Researcher: How does a small protein hold on to a surface that mixes greasy side chains with exposed backbone, whose polar groups need partners once water is displaced? That is the problem at this site on acyl-CoA thioesterase.

The target sequence is MMKKSMKESQICIGNLMEPQQANVSGNVHGGEIMKLMDNTAGIVAHRHARSNTVTARVDGLEFIKPIHIGNLVTFEGRLTYVGRSSMEVLVKVYVEDLEIENSKKLALTGYFTMVALDEKGGPKEVPQLLPETPEEERLFSEGKKRYLSRKKN

The starting binder, a 79-residue minibinder, is DELEKKIEKVEKKFAKKLEKLLEKLKDNPELAKKLEKYAKKGKAFVPKKADTFEEIEVFGDLSIAIMEFLADIWQVKNQ

In silico complex, binder last:
């Protein structure tokens, strides 16, 4: 049975927020941020499953700081738990003013449940997740609790 | 006021996205009814028995649309 570490699929992606990523009223579009978060989660899930994946749900969305045009926005994605065909990805979004030293701050977090698909479009079994550090063990334990809580619904 | 108009634009955008999702389900009225029910709750929520690919994908799309709406509202209120 194949096992993979959280590090094997983890990714960090930067995006400089530009005017075309704002809506027509000039506001930075929260939907653009969500699309980038979803893309990040998809990459992590794809790397782990090595097959197509779809987003089944988004949970635990926490808004901390607003995001403005001109910010560097960094998306960090990592697995926290896997079920049989499902994978939970924690996406953290950081904002930074490139002109200010040590200005990087957490702006948004969310948990994405991804489902791996085979070539026929049905659920595909994914490798087990192997936590390697105390922090990773904590993330895995907390992810398991969320997974079990979701199954009761 | 200006904030109220921005919120209305975000609400109309969400309504359009929901309409598009329901249109994809025109041949599956039971799933369309289910989707509309969960959209009114305003929570990104996959039913316990969403076992088919179509159900998983559709409720995933709804979850994203709801989260995009919440993110848009947050940004409008905090800019």
């Amino acid at each position: 049975m194949m096992k993979k570490s959280m590090k094997e699929s983890q990714i960090c992606i930067g995006n400089l927020m530009e005017p075309q990523q704002a809506n027509v009223s000039g506001n930075v579009h929260g939907g653009e941020i969500m699309k980038l978060m979803d893309n990040t989660a998809g990459i992590v899930a794809h790397r782990h499953a090595r097959s197509n994946t779809v987003t089944a749900r988004v949970d635990g969305l926490e808004f901390i700081k607003p995001i403005h045009i001109g910010n560097l926005v960094t998306f960090e994605g990592r697995l926290t738990y896997v079920g049989r065909s499902s994978m939970e990805v924690l996406v953290k979004v950081y904002v930074e003013d490139l002109e200010i030293e040590n200005s990087k701050k957490l702006a948004l977090t969310g948990y994405f449940t991804m489902v791996a698909l085979d070539e026929k479009g049905g659920p595909k079994e994914v490798p087990q997740l192997l936590p390697e550090t105390p922090e990773e063990e904590r993330l895995f334990s907390e992810g398991k609790k969320r997974y079990l809580s979701r199954k009761k619904n | 006021d200006e904030l109220e108009k921005k919120i209305e634009k975000v609400e109309k955008k969400f309504a359009k996205k929901l309409e598009k999702l329901l249109e994809k389900l025109k041949d599956n009225p039971e799933l369309a009814k289910k989707l509309e029910k969960y959209a009114k709750k305003g929570k990104a929520f996959v039913p316990k028995k969403a076992d088919t690919f179509e159900e998983i994908e559709v409720f995933g799309d709804l979850s994203i649309a709801i989260m995009e709406f919440l993110a848009d509202i947050w940004q409008v209120k905090n800019q």

Modeller: The binder lays its third helix across strands, loops and a helix of the target. Every structure and outcome here is computed, and none rests on measured binding. Each trial alters the working design, meaning the best binder so far, and is compared with it.

Researcher: The first trial is G to A at position 60, in helix 3, where glycine makes a backbone-to-backbone hydrogen bond with target A56. Is the variant expected to keep, gain or lose binding?

Modeller: It is likely to lose a great deal. No reliable bound arrangement emerges. The backbones may approach too closely to admit even a methyl group.

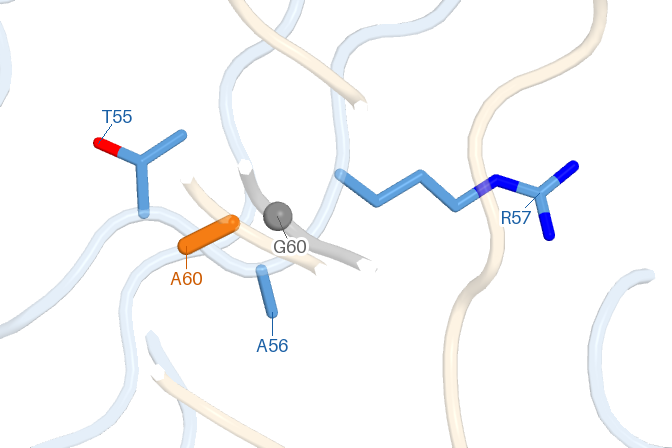
G to A at position 60 near target T55, A56 and R57, with the old side chain gray, the new one orange and target residues blue. Only one of the repeated predictions is pictured each time, with dashes for its possible hydrogen bonds; the description keeps to bonds found in a majority of the models.

Researcher: W74 rests against target F63, I64 and K65. Is binding enhanced by W to I at position 74?

Modeller: No, predicted binding is greatly diminished, and the binder finds no convincing placement. Presumably a smaller side chain cannot cover this loop as the broad indole ring does.

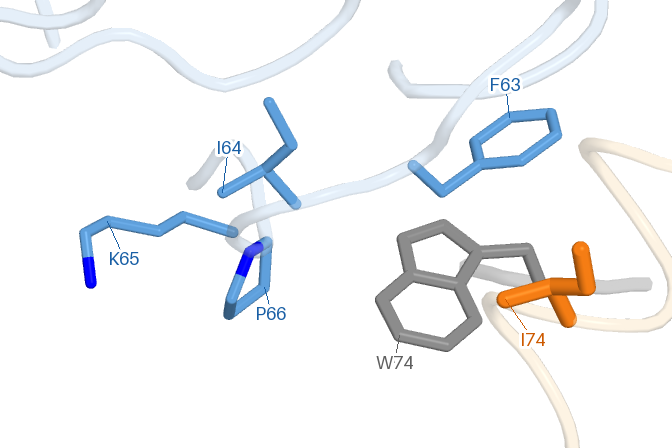
W to I at position 74, with target F63, I64, K65 and P66.

Researcher: Binder I64 touches target T55. How should I to L at position 64 rank?

Modeller: Above the working design in predicted binding, so it is carried forward. Leucine contacts target D38 and V58 as well as T55. Binder K48 and Q79 also gain hydrogen bonds, to the target's K152 backbone and N27 respectively. Branching farther from the backbone probably gives leucine better reach.

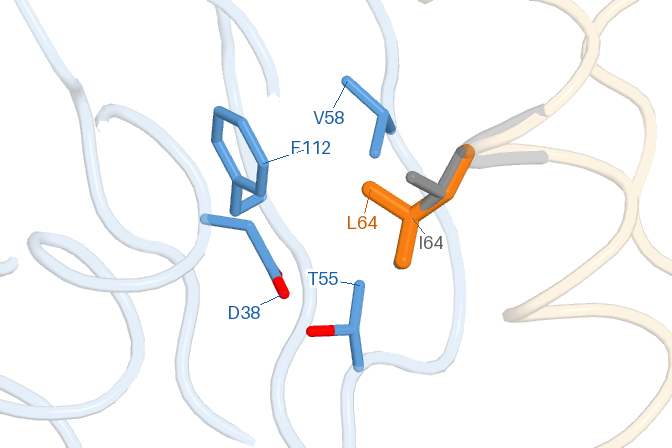
I to L at position 64, with target D38, T55, V58 and F112.

Researcher: Take V to I at position 46, D to K at position 72 and W to N at position 74 together. V46 touches target R57, D72 hydrogen-bonds to the target backbone at G30 and G31, and W74 covers target F63 through K65. Should this combination be avoided?

Modeller: Yes, predicted binding drops steeply, with no credible complex. Losing the tryptophan could be enough, given the earlier result there, but the effects cannot be separated.

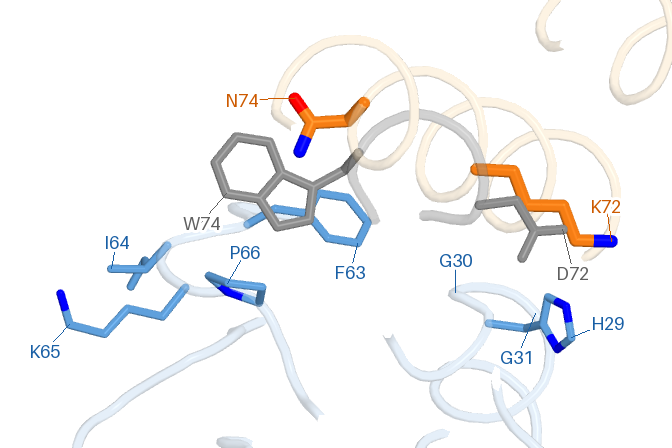
W to N at position 74 and D to K at position 72, with target H29 to G31 and F63 to P66.

Researcher: Q75 hydrogen-bonds to the backbone of target V28 and I67, and leans on P66 and I67. What does Q to S at position 75 do?

Modeller: It severely weakens predicted binding, leaving the binder's placement uncertain. Glutamine's amide can both donate and accept hydrogen bonds, and serine is probably too short to bridge the same loops.

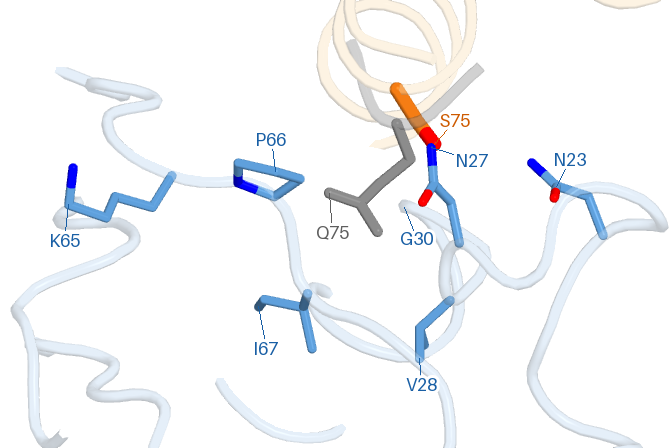
Q to S at position 75, with target N27, V28, P66 and I67.

Researcher: E68 lies against target G31 and M34. Is E to K at position 68 harmful or helpful?

Modeller: Harmful, by prediction. Lysine keeps those contacts, though binder Q79 loses its bond to target N27. The local packing does not explain the decline, but a positive charge near target K35 might.

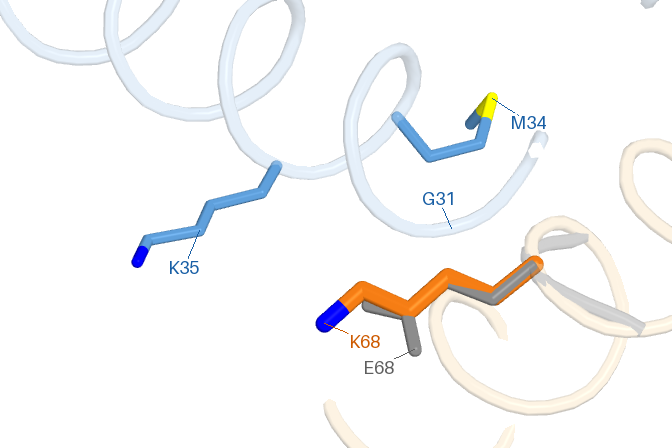
E to K at position 68, with target G31, M34 and K35.

Researcher: L64 touches target D38, T55 and V58. Would L to V at position 64 keep, gain or lose binding?

Modeller: It is likely to lose binding. Valine retains only T55, and binder Q79's bond to target N27 goes too. Like isoleucine, valine branches next to the backbone, which supports the idea that leucine's shape matters.

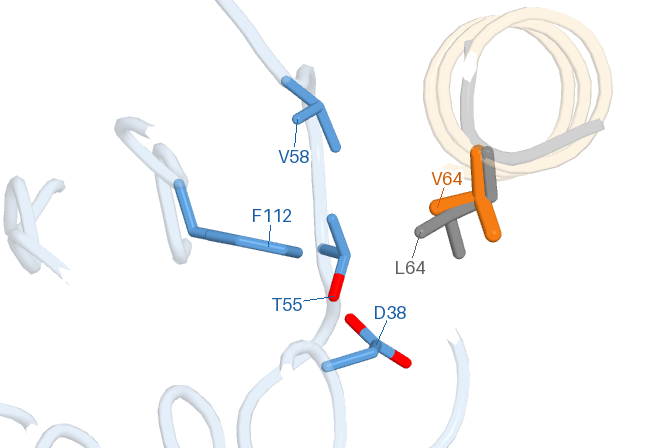
L to V at position 64, with target D38, T55, V58 and F112.

Researcher: A44, in a binder loop, only grazes target R57, V58 and D59. Does A to L at position 44 enhance binding?

Modeller: No, predicted binding is essentially unaltered, and alanine stays. L44 makes a backbone hydrogen bond to target R57, while binder Q79's bond to target N27 disappears. This peripheral position seems to have room for bulk without rewarding it.

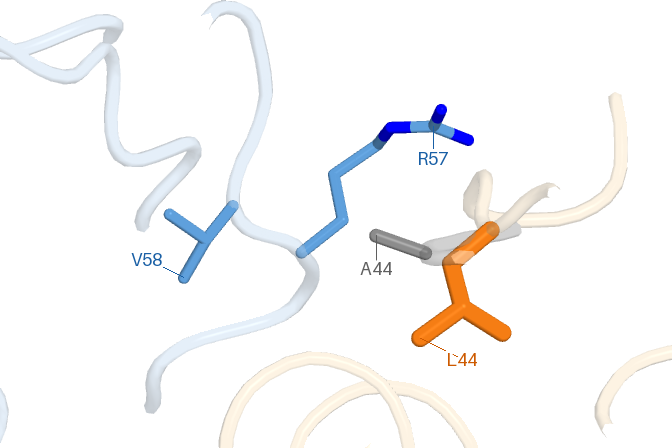
A to L at position 44, with target R57 and V58.

Researcher: Now combine E to Q at position 68, L to Y at position 70 and D to H at position 72. E68 touches target G31 and M34, L70 touches target F63, and D72 bonds to the target backbone at G30 and G31. Where does this variant rank?

Modeller: Far below the working design, with no dependable predicted complex. Removing both carboxylates or crowding target F63 could be responsible, but this trial cannot say which.

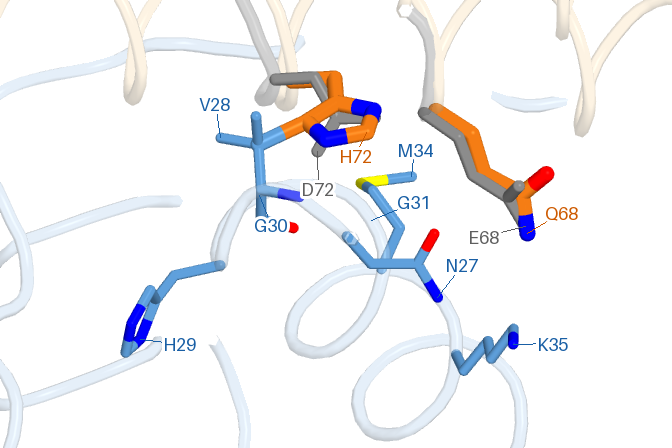
D to H at position 72 and E to Q at position 68, with target H29, G30, G31, M34 and K35.

Researcher: F53 sits against target L117 and G121. Should F to Y at position 53 be avoided?

Modeller: Not necessarily. It is predicted to be neutral, and the working design is unchanged. Tyrosine keeps L117 but not G121, and binder Q79's bond to target N27 lapses. The added hydroxyl apparently finds no useful partner.

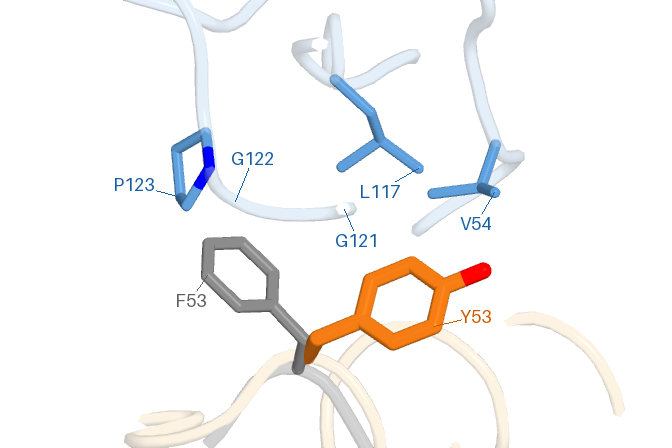
F to Y at position 53, with target V54, L117 and G121.

Researcher: A71 faces target G30, M34 and F63. What does A to F at position 71 do to binding?

Modeller: It strengthens predicted binding and joins the working design. The ring contacts target G30, I33, F63, I67 and L108, suggesting that it fills a hydrophobic pocket that alanine left largely empty. Neighbours adjust too: binder L64 gains target F112, while binder E68 trades target M34 for G30.

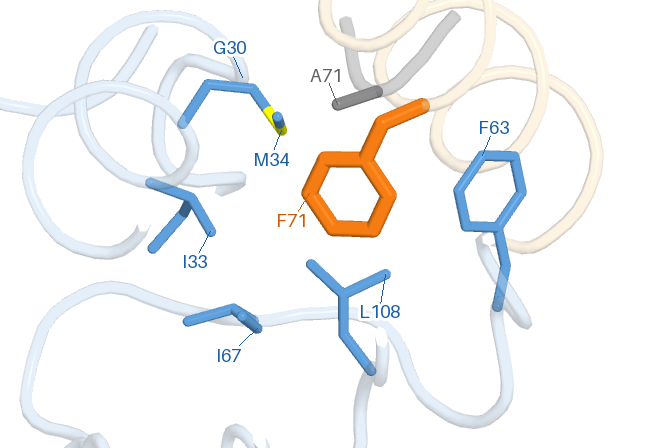
A to F at position 71, with target G30, I33, M34, F63, I67 and L108.

Researcher: Consider G to L at position 60, M to V at position 67 and L to Y at position 70. G60 bonds to the backbone of target A56, M67 nestles among target M34, V58 and L61, and L70 meets target F63. Is the set harmful or helpful?

Modeller: Very harmful in the prediction, which yields no trustworthy binding arrangement. Leucine at 60 is a suspect, since even alanine fares badly there, but none of these substitutions is isolated.

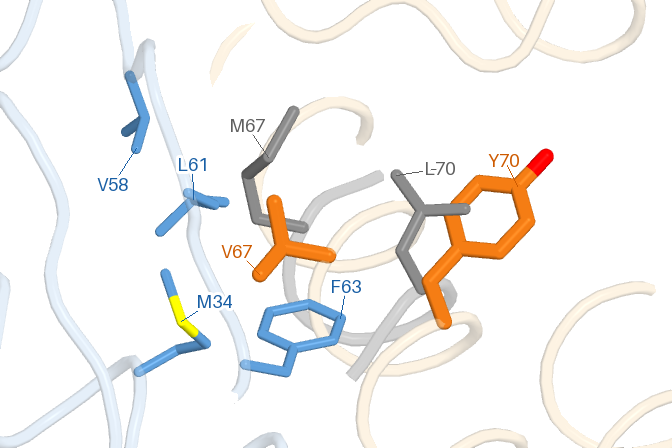
M to V at position 67 and L to Y at position 70, with target M34, V58, L61 and F63.

Researcher: D72 now hydrogen-bonds to the backbone of target G30. Is D to H at position 72, on its own, expected to keep, gain or lose binding?

Modeller: It is likely to lose heavily. Histidine makes no lasting target contact, and the binder loses its K6 bond to target S25, G60 bond to target A56 and L64 contact with target F112. A compact carboxylate probably suits the backbone NH groups at the start of this target helix. That also fits the poor combinations containing lysine or histidine here.

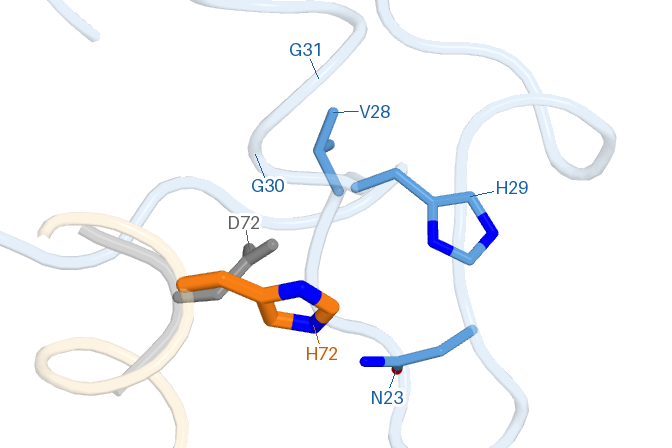
D to H at position 72, with target V28, H29, G30 and G31.

Researcher: Take K to R at position 48, Q to R at position 75 and N to P at position 78. K48 bonds to the target's K152 backbone and touches N153, Q75 bonds to the backbone of target V28 and I67, and N78 brushes target P66. Is binding enhanced?

Modeller: No, it is predicted to be much diminished. R48 only skims target N153, and P78 has no persistent contact. R75 keeps the V28 bond and touches target N27 and H29, but drops the I67 bond. Losing that bridge would fit the serine result, although the other substitutions may contribute.

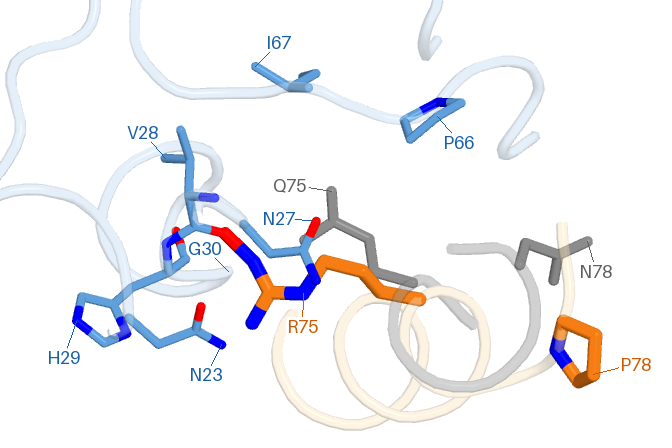
Q to R at position 75 and N to P at position 78, with target N27, V28, H29, P66 and I67.

Researcher: How does a variant rank with K to I at position 49, F to E at position 53 and E to K at position 57? K49 has no stable target contact, F53 touches target V54 and L117, and E57 touches V54.

Modeller: Above the working design in predicted binding, so all three are carried forward. E53 keeps L117, hydrogen-bonds to target N52 and makes a backbone-to-backbone bond with target G121. Neither I49 nor K57 steadily touches the target, and binder G60's bond to target A56 is lost. The new polar contacts are a plausible cause, but the credit belongs to the set.

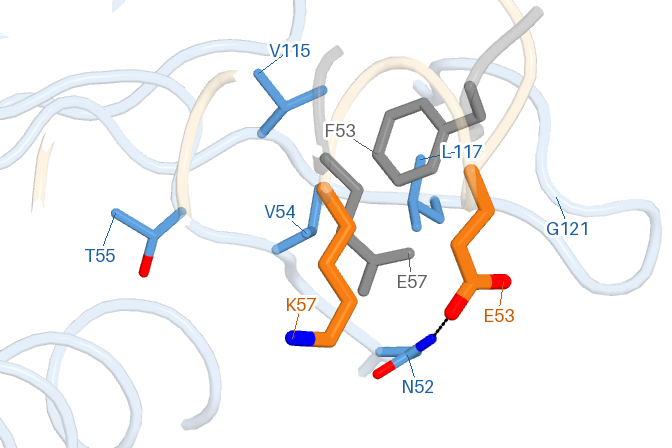
F to E at position 53 and E to K at position 57, with target N52, V54, L117 and G121.

Researcher: Next come K to E at position 13, A to F at position 44 and E to K at position 53. K13 and A44 lightly touch target H29 and R57 respectively, while E53 engages target N52, L117 and G121. Should this set be avoided?

Modeller: Yes, predicted binding drops sharply. E13 and F44 remain marginal contacts. K53 touches L117 and G121 but loses the hydrogen bonds that E53 made. That may matter, though it is not isolated, and the return of binder G60's bond to target A56 does not compensate.

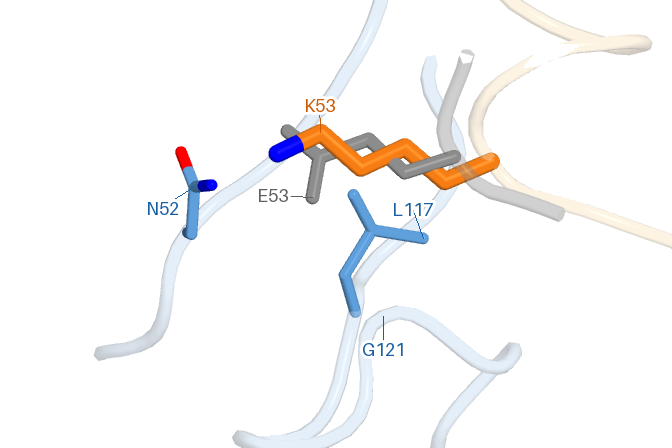
E to K at position 53, with target N52, L117 and G121.

Researcher: E68 now rests on target G30 and G31. What does E to Y at position 68 do?

Modeller: It greatly weakens predicted binding. Tyrosine touches target G31 and M34. Binder I56 gains target V115 and G60 regains its A56 bond, but binder V46 leaves target A56 and E53 loses target N52. The ring may shift the binder's seating. Together with the lysine result, this suggests that an acid suits the position.

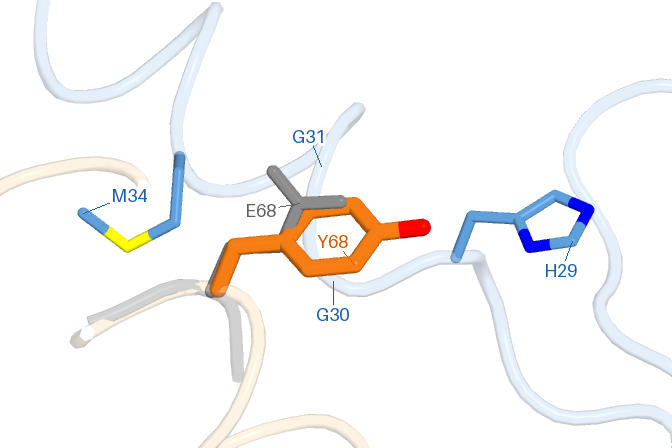
E to Y at position 68, with target H29, G30, G31 and M34.

Researcher: Which design is best overall?

Modeller: The one with I49, E53, K57, L64 and F71. Its predicted binding is far better than that of the starting binder, and its interface is modelled with confidence.

Its sequence is DELEKKIEKVEKKFAKKLEKLLEKLKDNPELAKKLEKYAKKGKAFVPKIADTEEEIKVFGDLSLAIMEFLFDIWQVKNQ

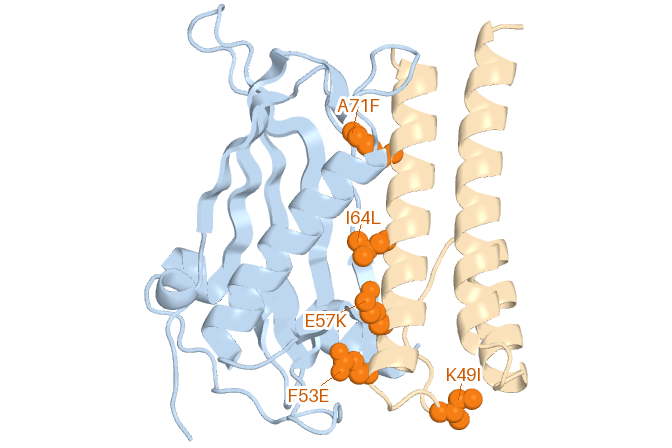
The whole final complex, with the target pale blue, the binder pale orange and side chains that differ from the start as orange spheres.

Researcher: So what does this target want from a binder?

Modeller: The predictions favor a helix with a well-fitted hydrophobic face. That means leucine at 64 against target D38, V58 and F112, phenylalanine at 71 in the pocket lined by target I33, F63, I67 and L108, and tryptophan at 74 over target F63 through P66. Binder M67 and L70 complete that face, although neither is varied alone.

They also favor polar groups that meet the target's backbone: aspartate at 72 for G30, and glutamine at 75 bridging V28 and I67. Glutamate is preferred at 68, and glutamate at 53 is supported in company with I49 and K57. Position 60 does best as glycine, even though its hydrogen bond is dispensable.

The predictions argue against adding a side chain at 60, using valine or isoleucine at 64, shrinking 74 or 75, and replacing the acids at 68 and 72 with basic or aromatic residues.